# Mutations in a helical minibinder against a bacterial DUF4105 domain-containing protein

Target sequence: MSKPYDGDEMVVNPLRSSDFLHTCAVIVTGDTGNPCGHALLHVGDSYYFHIAGRNNLPKFMSESGYMRYLKENGKREVRRWIVKVPNPEGAHQKLLELVIKKWPWYVLYNNCASFVEVVLEAGGSKAGMYLNCPSMEPFA

Starting binder, 86 residues: MLEEFERRLRERRRESRELRRAVGPGDPELVRIFVPFLELILDEIEEAIEDYRRDRDPELERMLERMFRMYEYIHDTLARYLARNR

In silico complex, binder last:
């Protein structure tokens, strides 16, 4: 049984630091293991980055790869918003660091959100991802 | 910091058990799904605390604070919902 597509390992750096001037935070639907949702980073109008699960290295997807990811995993995009990144070089260097260095990533929604938050904070921005839980909104 | 994280985890586990006892079959399915999810967050916090005990990494300290805030947001939202609908 083949596994649903969830991105490619980043073997080569597909980005320039200036690509972070075109950054979106993206939330897609979650699952029973993480009912809040799943967070991704969209950079340079070109690539999506995320951590798919516990002890996974960051992965990336092209635009068509993201569409494939949504379809094969039965997911829908819930929302996206533009994030200003005052220090694109800082965000870019942090992303590269996370790809190479093993981090103690944890599986839950906070885990994928922490990846996005750490990269954006290194770029001088705050996305507030850990508080963005669309499935909780009916109960707020 | 370590002792404070450990105390906070113990308090949150007590809260989580109380919340689980307050949820019944008449509550929405999403409420019932979120209660076990809170326990998974606490399990992840416990793992992160063990890592922090071994290496007092400031990045892990910030991650722990975020994990607690996520738990607390979800827990408090559910607790308020249950109080309004009892």
């Amino acid at each position: 049984m083949s596994k649903p597509y969830d991105g490619d390992e980043m073997v080569v750096n597909p980005l320039r630091s200036s690509d972070f001037l075109h950054t979106c935070a993206v939330i897609v639907t979650g699952d029973t293991g993480n009912p809040c949702g799943h967070a991704l980073l969209h950079v340079g109008d070109s690539y999506y980055f995320h951590i798919a699960g516990r002890n996974n290295l960051p992965k990336f997807m092209s635009e068509s790869g993201y569409m494939r990811y949504l379809k094969e995993n039965g997911k829908r995009e819930v929302r996206r918003w533009i994030v200003k990144v005052p220090n694109p070089e800082g965000a870019h260097q942090k992303l590269l660091e996370l790809v190479i260095k093993k981090w103690p990533w944890y599986v839950l929604y906070n885990n994928c959100a922490s990846f996005v938050e750490v990269v954006l904070e290194a770029g001088g921005s705050k996305a507030g991802m850990y508080l963005n839980c669309p499935s909780m909104e009916p109960f707020a | 910091m370590l002792e404070e994280f450990e105390r906070r985890l113990r308090e949150r586990r007590r809260e989580s058990r109380e919340l689980r006892r307050a949820v019944g079959p008449g509550d929405p399915e999403l409420v019932r799904i979120f209660v076990p999810f809170l326990e998974l967050i606490l399990d992840e916090i416990e793992e992160a605390i063990e890592d922090y005990r071994r290496d007092r990494d400031p990045e892990l300290e910030r991650m722990l604070e975020r994990m607690f805030r996520m738990y607390e947001y979800i827990h408090d939202t559910l607790a308020r919902y249950l109080a309004r609908n009892r």

The binder met the target through its second and third helices. Binder Phe34 and Phe37 lay against the target loop around Pro35, while a largely hydrophobic cluster covered target Met136 and Phe139. Farther along, binder Glu44 and Glu47 formed salt bridges with target Arg54, and binder Arg66 paired with target Glu121.

Every structure and binding verdict here came from computation, not experiment. Each mutant was made from and compared with the working design, initially the starting binder.

## F34H and F37Y

F34H with F37Y made no appreciable difference to predicted binding, and neither was kept. Binder His34 hydrogen-bonded to target Ser135 but lost target Cys36 and Cys133. Binder Tyr37 hydrogen-bonded to target Asn34 and the Tyr109 backbone while leaving Leu108. The new polar contacts may have merely offset lost packing.

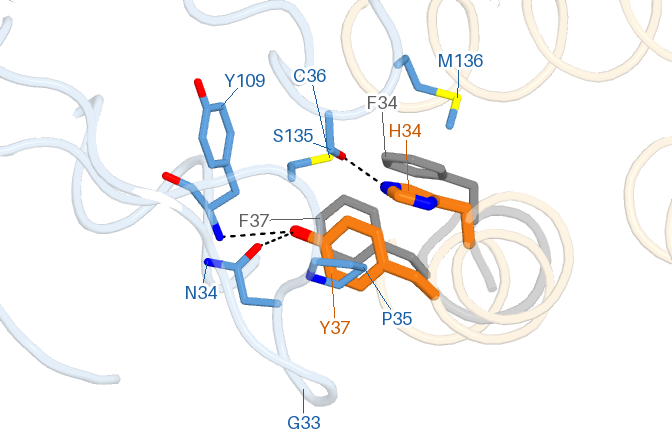
F37Y and F34H, with old side chains in gray, new ones in orange, and target residues including Asn34, Tyr109 and Ser135 in blue. Throughout, dashed lines are the polar contacts of just the one model drawn; the description keeps to bonds found in a majority of the models.

## F34R, I41M, A48L and L78F

This mutant was classed as strongly reducing predicted affinity, and no reliable complex emerged. Binder Phe34 had nestled among target Pro35, Cys133 and Met136, where a charged arginine plausibly fitted poorly, although the other mutations could also have contributed.

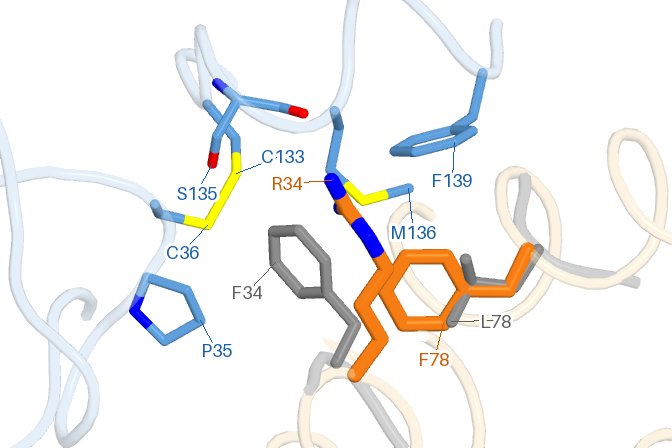
F34R and L78F laid onto the earlier design's pose, near target Pro35, Met136 and Phe139.

## F37N, E59D, R69V and T77M

In this mutant, the binder's modelled hold was weaker and its placement uncertain. F37N removed a ring that had rested on target Asn34, Pro35 and Leu108. That was a possible cost, inseparable from those of the accompanying mutations.

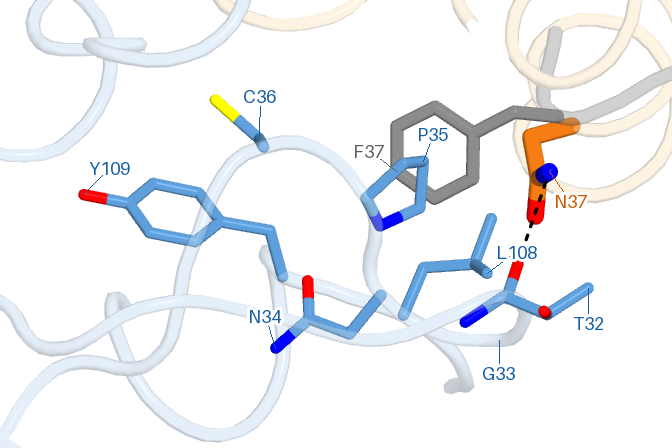
F37N beside target Asn34, Pro35 and Leu108.

## V31L and F34H

V31L with F34H was predicted to make the binder bind better, and this became the working design. Binder Leu31 kept valine's contact with target Phe139, perhaps fitting it better with a longer side chain. Binder His34 still touched target Pro35 and Met136 and added a hydrogen bond to Ser135. Elsewhere, binder Arg62 and Arg66 gained salt bridges to target Glu121 and Glu117, respectively. Since F34H had brought no net gain alongside F37Y, histidine alone could not be credited.

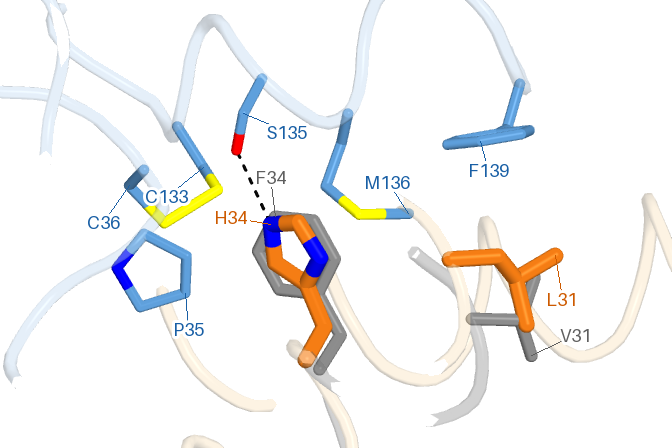
F34H and V31L with target Pro35, Ser135, Met136 and Phe139.

## L30M, F37I, E47D and L60P

The prediction for this mutant was a large loss of affinity, with no dependable binding arrangement. Binder Leu60 had made no steady target contact, but proline there probably disturbed the third helix. F37I also removed the ring lying along target Gly33 through Cys36.

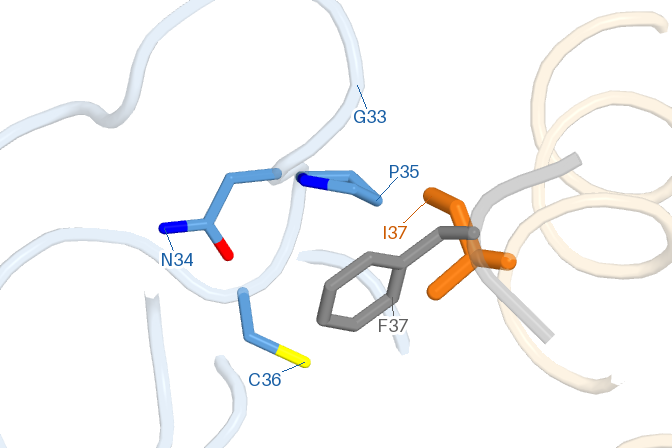
F37I against target Gly33, Asn34, Pro35 and Cys36.

## P36D and M70G

With P36D and M70G, the computed hold was stronger, and both were carried forward. Binder position 36 had no persistent target contact before or after. Binder Met70 had rested on target Cys36 and Asn110, whereas glycine only grazed target Tyr130. Binder Glu44 gained a hydrogen bond to the target Leu108 backbone, but several salt bridges disappeared. The contacts did not readily explain the gain; removing a helical proline or a bulky methionine may have let the helices settle better.

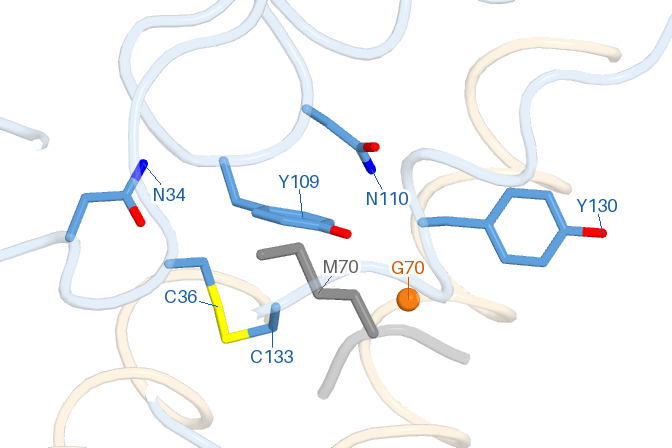
M70G near target Cys36, Asn110 and Tyr130.

## F37L and R66K

F37L with R66K made the binder bind worse in the model. Binder Leu37 retained target Pro35 and Tyr109 but lost Gly33, Asn34 and Cys36. Binder Lys66 kept the bridge to target Glu121 and added one to Glu117, making reduced coverage of the loop the likelier cause.

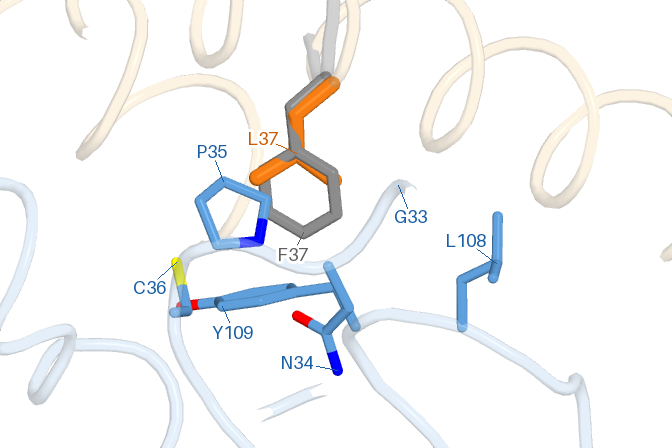
F37L beside target Gly33 through Cys36 and Tyr109.

## F37D and M67Y

This pair was computed to be strongly affinity-reducing. Binder Asp37 hydrogen-bonded to target Tyr109 but gave up the ring's packing. Binder position 67 exchanged target Asn110 for Trp105 and Val107, and the binder shifted on the target. A short carboxylate was probably a poor substitute for a broad aromatic face.

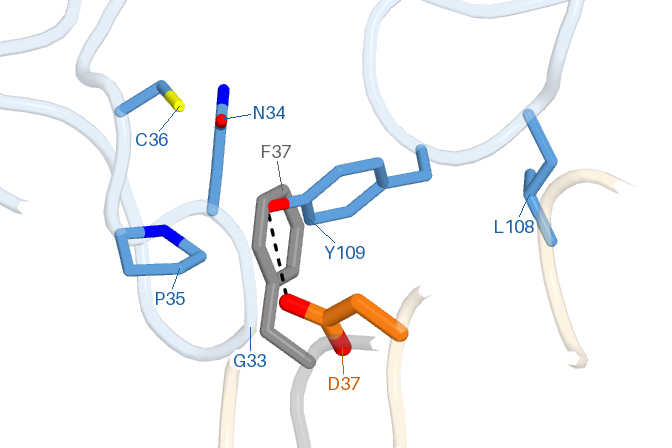
F37D with target Asn34, Pro35 and Tyr109.

## L31V and H34F

In this double reversion, the predicted grip was weaker. Binder Val31 still met target Phe139, and binder Phe34 touched more of the target than histidine had, but the hydrogen bond to target Ser135 vanished. Binder Phe37 also lost target Cys36. The result supported leucine and histidine as a pair without separating them.

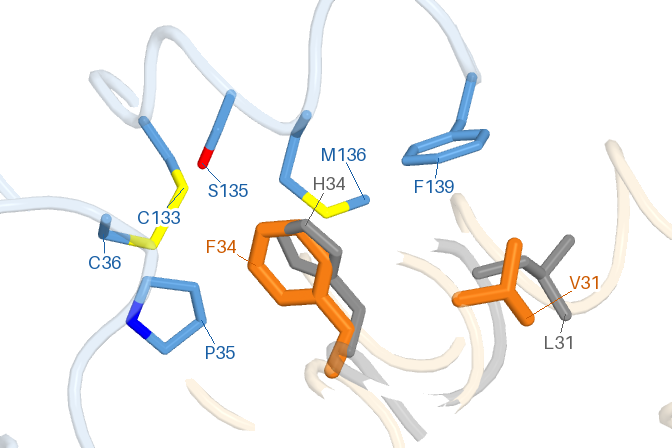
H34F and L31V near target Ser135, Met136 and Phe139.

## R12K, F37Y, D51E and Y81W

Together these mutations improved predicted binding, and all entered the working design. Binder Tyr37 stayed against target Asn34, Pro35 and Cys36 while hydrogen-bonding to Asn34 and Asn110. A ring with a hydroxyl seemed well suited to this mixture of nonpolar surface and polar groups. Binder Trp81 offered target Phe139 a larger aromatic face. Binder Lys12 made no steady contact, and D51E gave up a hydrogen bond to target Tyr106. No single mutation was isolated as the cause.

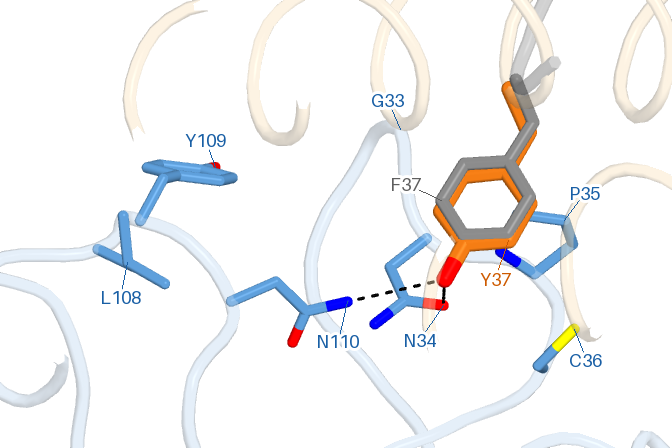
F37Y among target Asn34, Pro35, Cys36 and Asn110.

## H34N, E47F, L60P and L78E

The calculation marked this mutant as sharply affinity-reducing and could not place it reliably. E47F removed the charge that had paired with target Arg54, and L78E introduced one where leucine had met target Met136 and Phe139. Losing the histidine ring and putting proline into a helix may have compounded the damage.

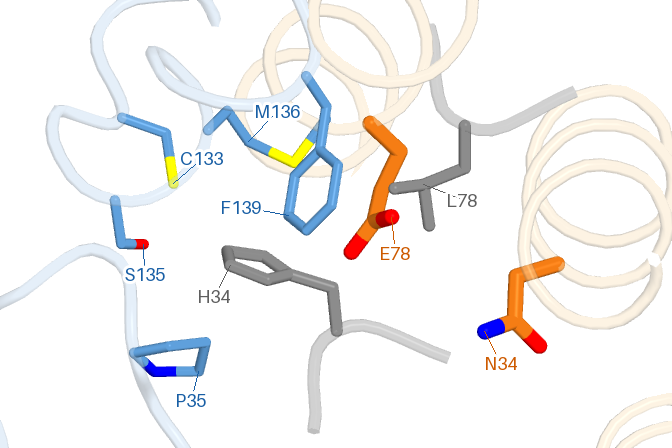
H34N and L78E overlaid on the earlier design's pose, with target Ser135, Met136 and Phe139.

## L30F, Y37P, E59N and M63Y

Here the expected hold was far weaker, and the bound geometry was unresolved. Y37P replaced the hydrogen-bonding ring with a residue that tends to break helices, while E59N removed the charge facing target Lys94. M63Y might also have crowded target Trp105 and Ser114.

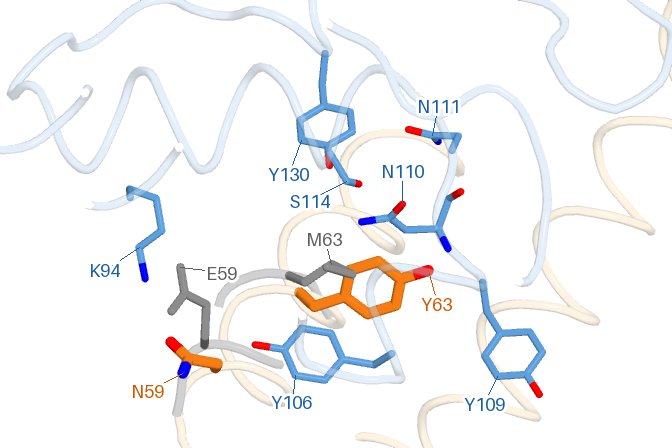
M63Y and E59N near target Lys94, Asn110 and Ser114.

## L30Q, I33M, E47D and R66V

These mutations made modelled binding far worse, leaving no trustworthy complex. L30Q made a hydrophobic partner of target Phe139 polar, E47D shortened the acid that had reached target Arg54, and R66V removed the partner of target Glu121. The loss may have been cumulative.

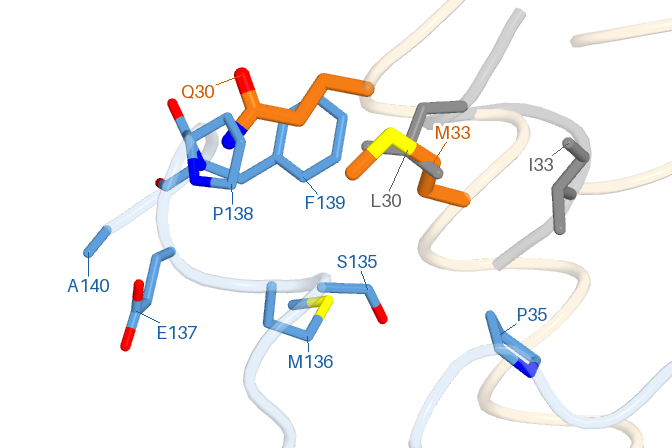
L30Q and I33M placed on the earlier design's pose, beside target Pro35 and Phe139.

## L78I and W81F

This mutant was classed as lowering predicted affinity. Binder Ile78 kept target Met136 but lost Phe139, which binder Phe81 still touched with a smaller ring. Although binder Pro28 regained contact there, the target's phenylalanine was probably less well enclosed.

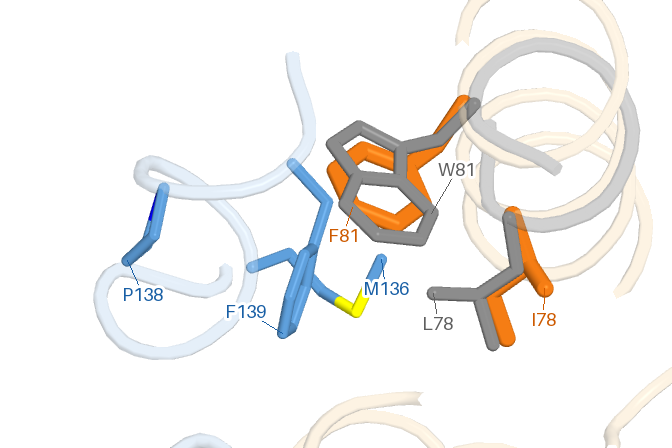
L78I and W81F with target Met136, Pro138 and Phe139.

## L31V and W81Y

With L31V and W81Y, the computed hold was far weaker. Both binder residues still touched target Phe139, so the contacts did not explain the size of the loss. Shrinking two of its neighbours at once may have loosened the fit.

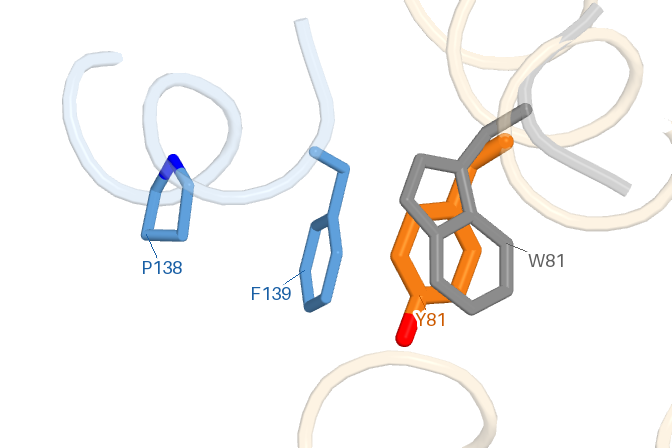
W81Y beside target Pro138 and Phe139.

## L30V and E59K

L30V with E59K was predicted to worsen binding. Binder Val30 remained on target Phe139. Binder Glu59 had formed a salt bridge with target Lys94 and lain against Trp103 and Trp105, whereas lysine only brushed Trp105. Repulsion between the two lysines was a plausible contributor.

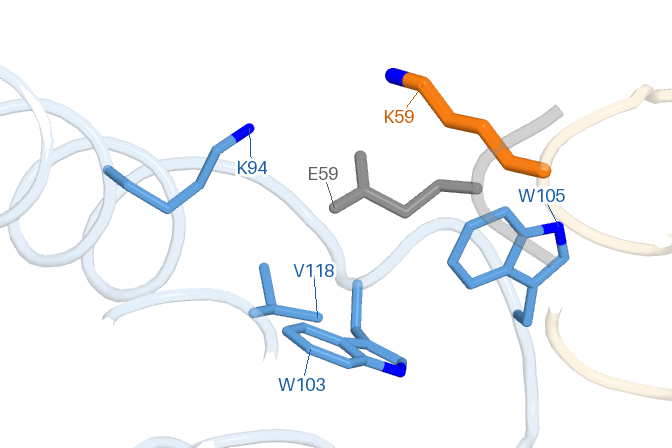
E59K near target Lys94, Trp103 and Trp105.

## H34F and W81Y

This pair was affinity-reducing in the prediction. Binder Phe34 again broadened its packing but lacked the hydrogen bond to target Ser135. Binder Tyr81 retained target Phe139, while binder Leu78 lost target Met136. Either the missing bond or the smaller ring at position 81 could have mattered.

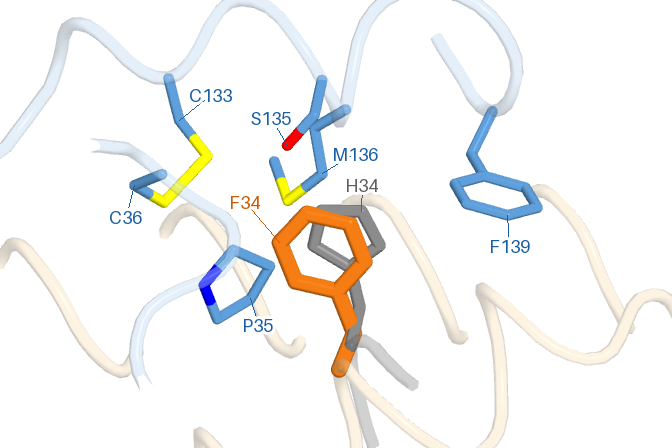
H34F among target Pro35, Cys133, Ser135 and Met136.

## E44V and Y73D

In this mutant, the modelled grip was much weaker, and no convincing arrangement was found. Binder Glu44 had hydrogen-bonded to the backbone of target Tyr109 and Asn110, which valine's side chain could not do. Y73D replaced a ring resting on target Leu131 with a small acid. Both changes were plausibly costly.

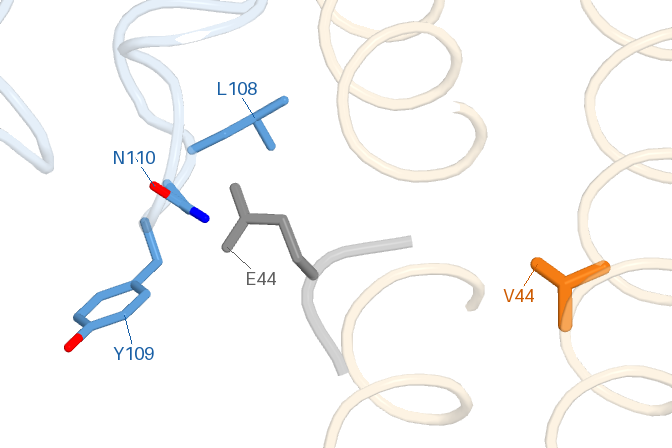
E44V superimposed on the earlier design's pose, with target Leu108, Tyr109 and Asn110.

## A48S and I74W

A48S with I74W made predicted binding worse. Binder Trp74 kept target Met136, reached Leu131 and Cys133, and hydrogen-bonded to the Tyr130 backbone, while A48S lost only a glancing contact with target Leu108. However, binder Leu40, Thr77 and Arg84 each lost a contact, suggesting that the bulky indole was accommodated at a cost elsewhere.

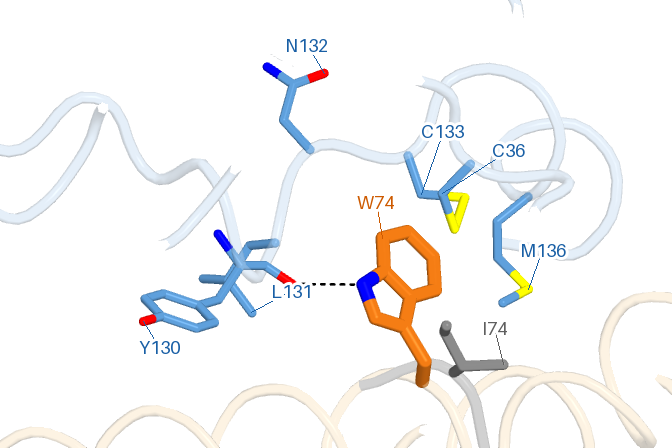
I74W beside target Tyr130, Leu131, Cys133 and Met136.

## The design carrying R12K, V31L, F34H, P36D, F37Y, D51E, M70G and Y81W

The best design overall combined these mutations. It was predicted to bind far better than the starting binder, with a confidently modelled interface.

Final sequence: MLEEFERRLREKRRESRELRRAVGPGDPELLRIHVDYLELILDEIEEAIEEYRRDRDPELERMLERMFRGYEYIHDTLARWLARNR

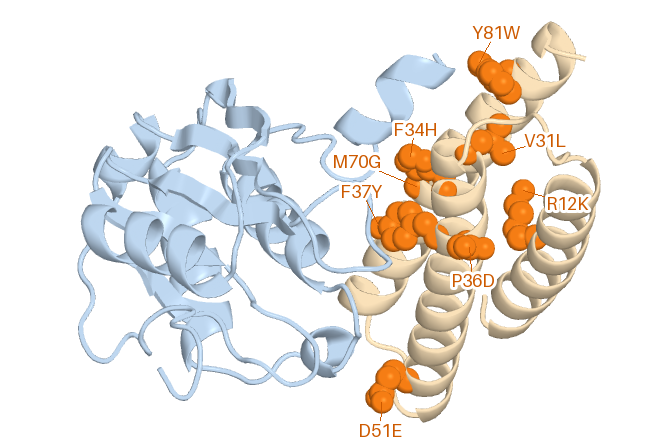
The whole final complex, with the target in pale blue, the binder in pale orange, and side chains that differ from the start as orange spheres.

## What the target wanted from a binder

The predictions favored rings that could both pack and hydrogen-bond around target Pro35: binder His34 reaching target Ser135, and binder Tyr37 reaching target Asn34 and Asn110. Around target Met136 and Phe139, they favored ample hydrophobic cover from binder Leu30, Leu31, Ile74, Leu78 and Trp81, with binder Tyr73 on nearby target Leu131.

The preferred polar anchors were binder Glu44 against the backbone of target Tyr109 and Asn110, acids at binder positions 47 and 59 facing target Arg54 and Lys94, and binder Arg66 facing target Glu121. Binder Asp36 and Gly70 helped as a pair despite making little contact.

The predictions disfavored mutants with new helical prolines, a nonaromatic residue at binder position 37, charges in the hydrophobic contacts, smaller side chains around target Phe139, a reversed charge at binder position 59, or tryptophan at binder position 74. Because mutations always came in groups, each of these preferences remained an inference from combinations.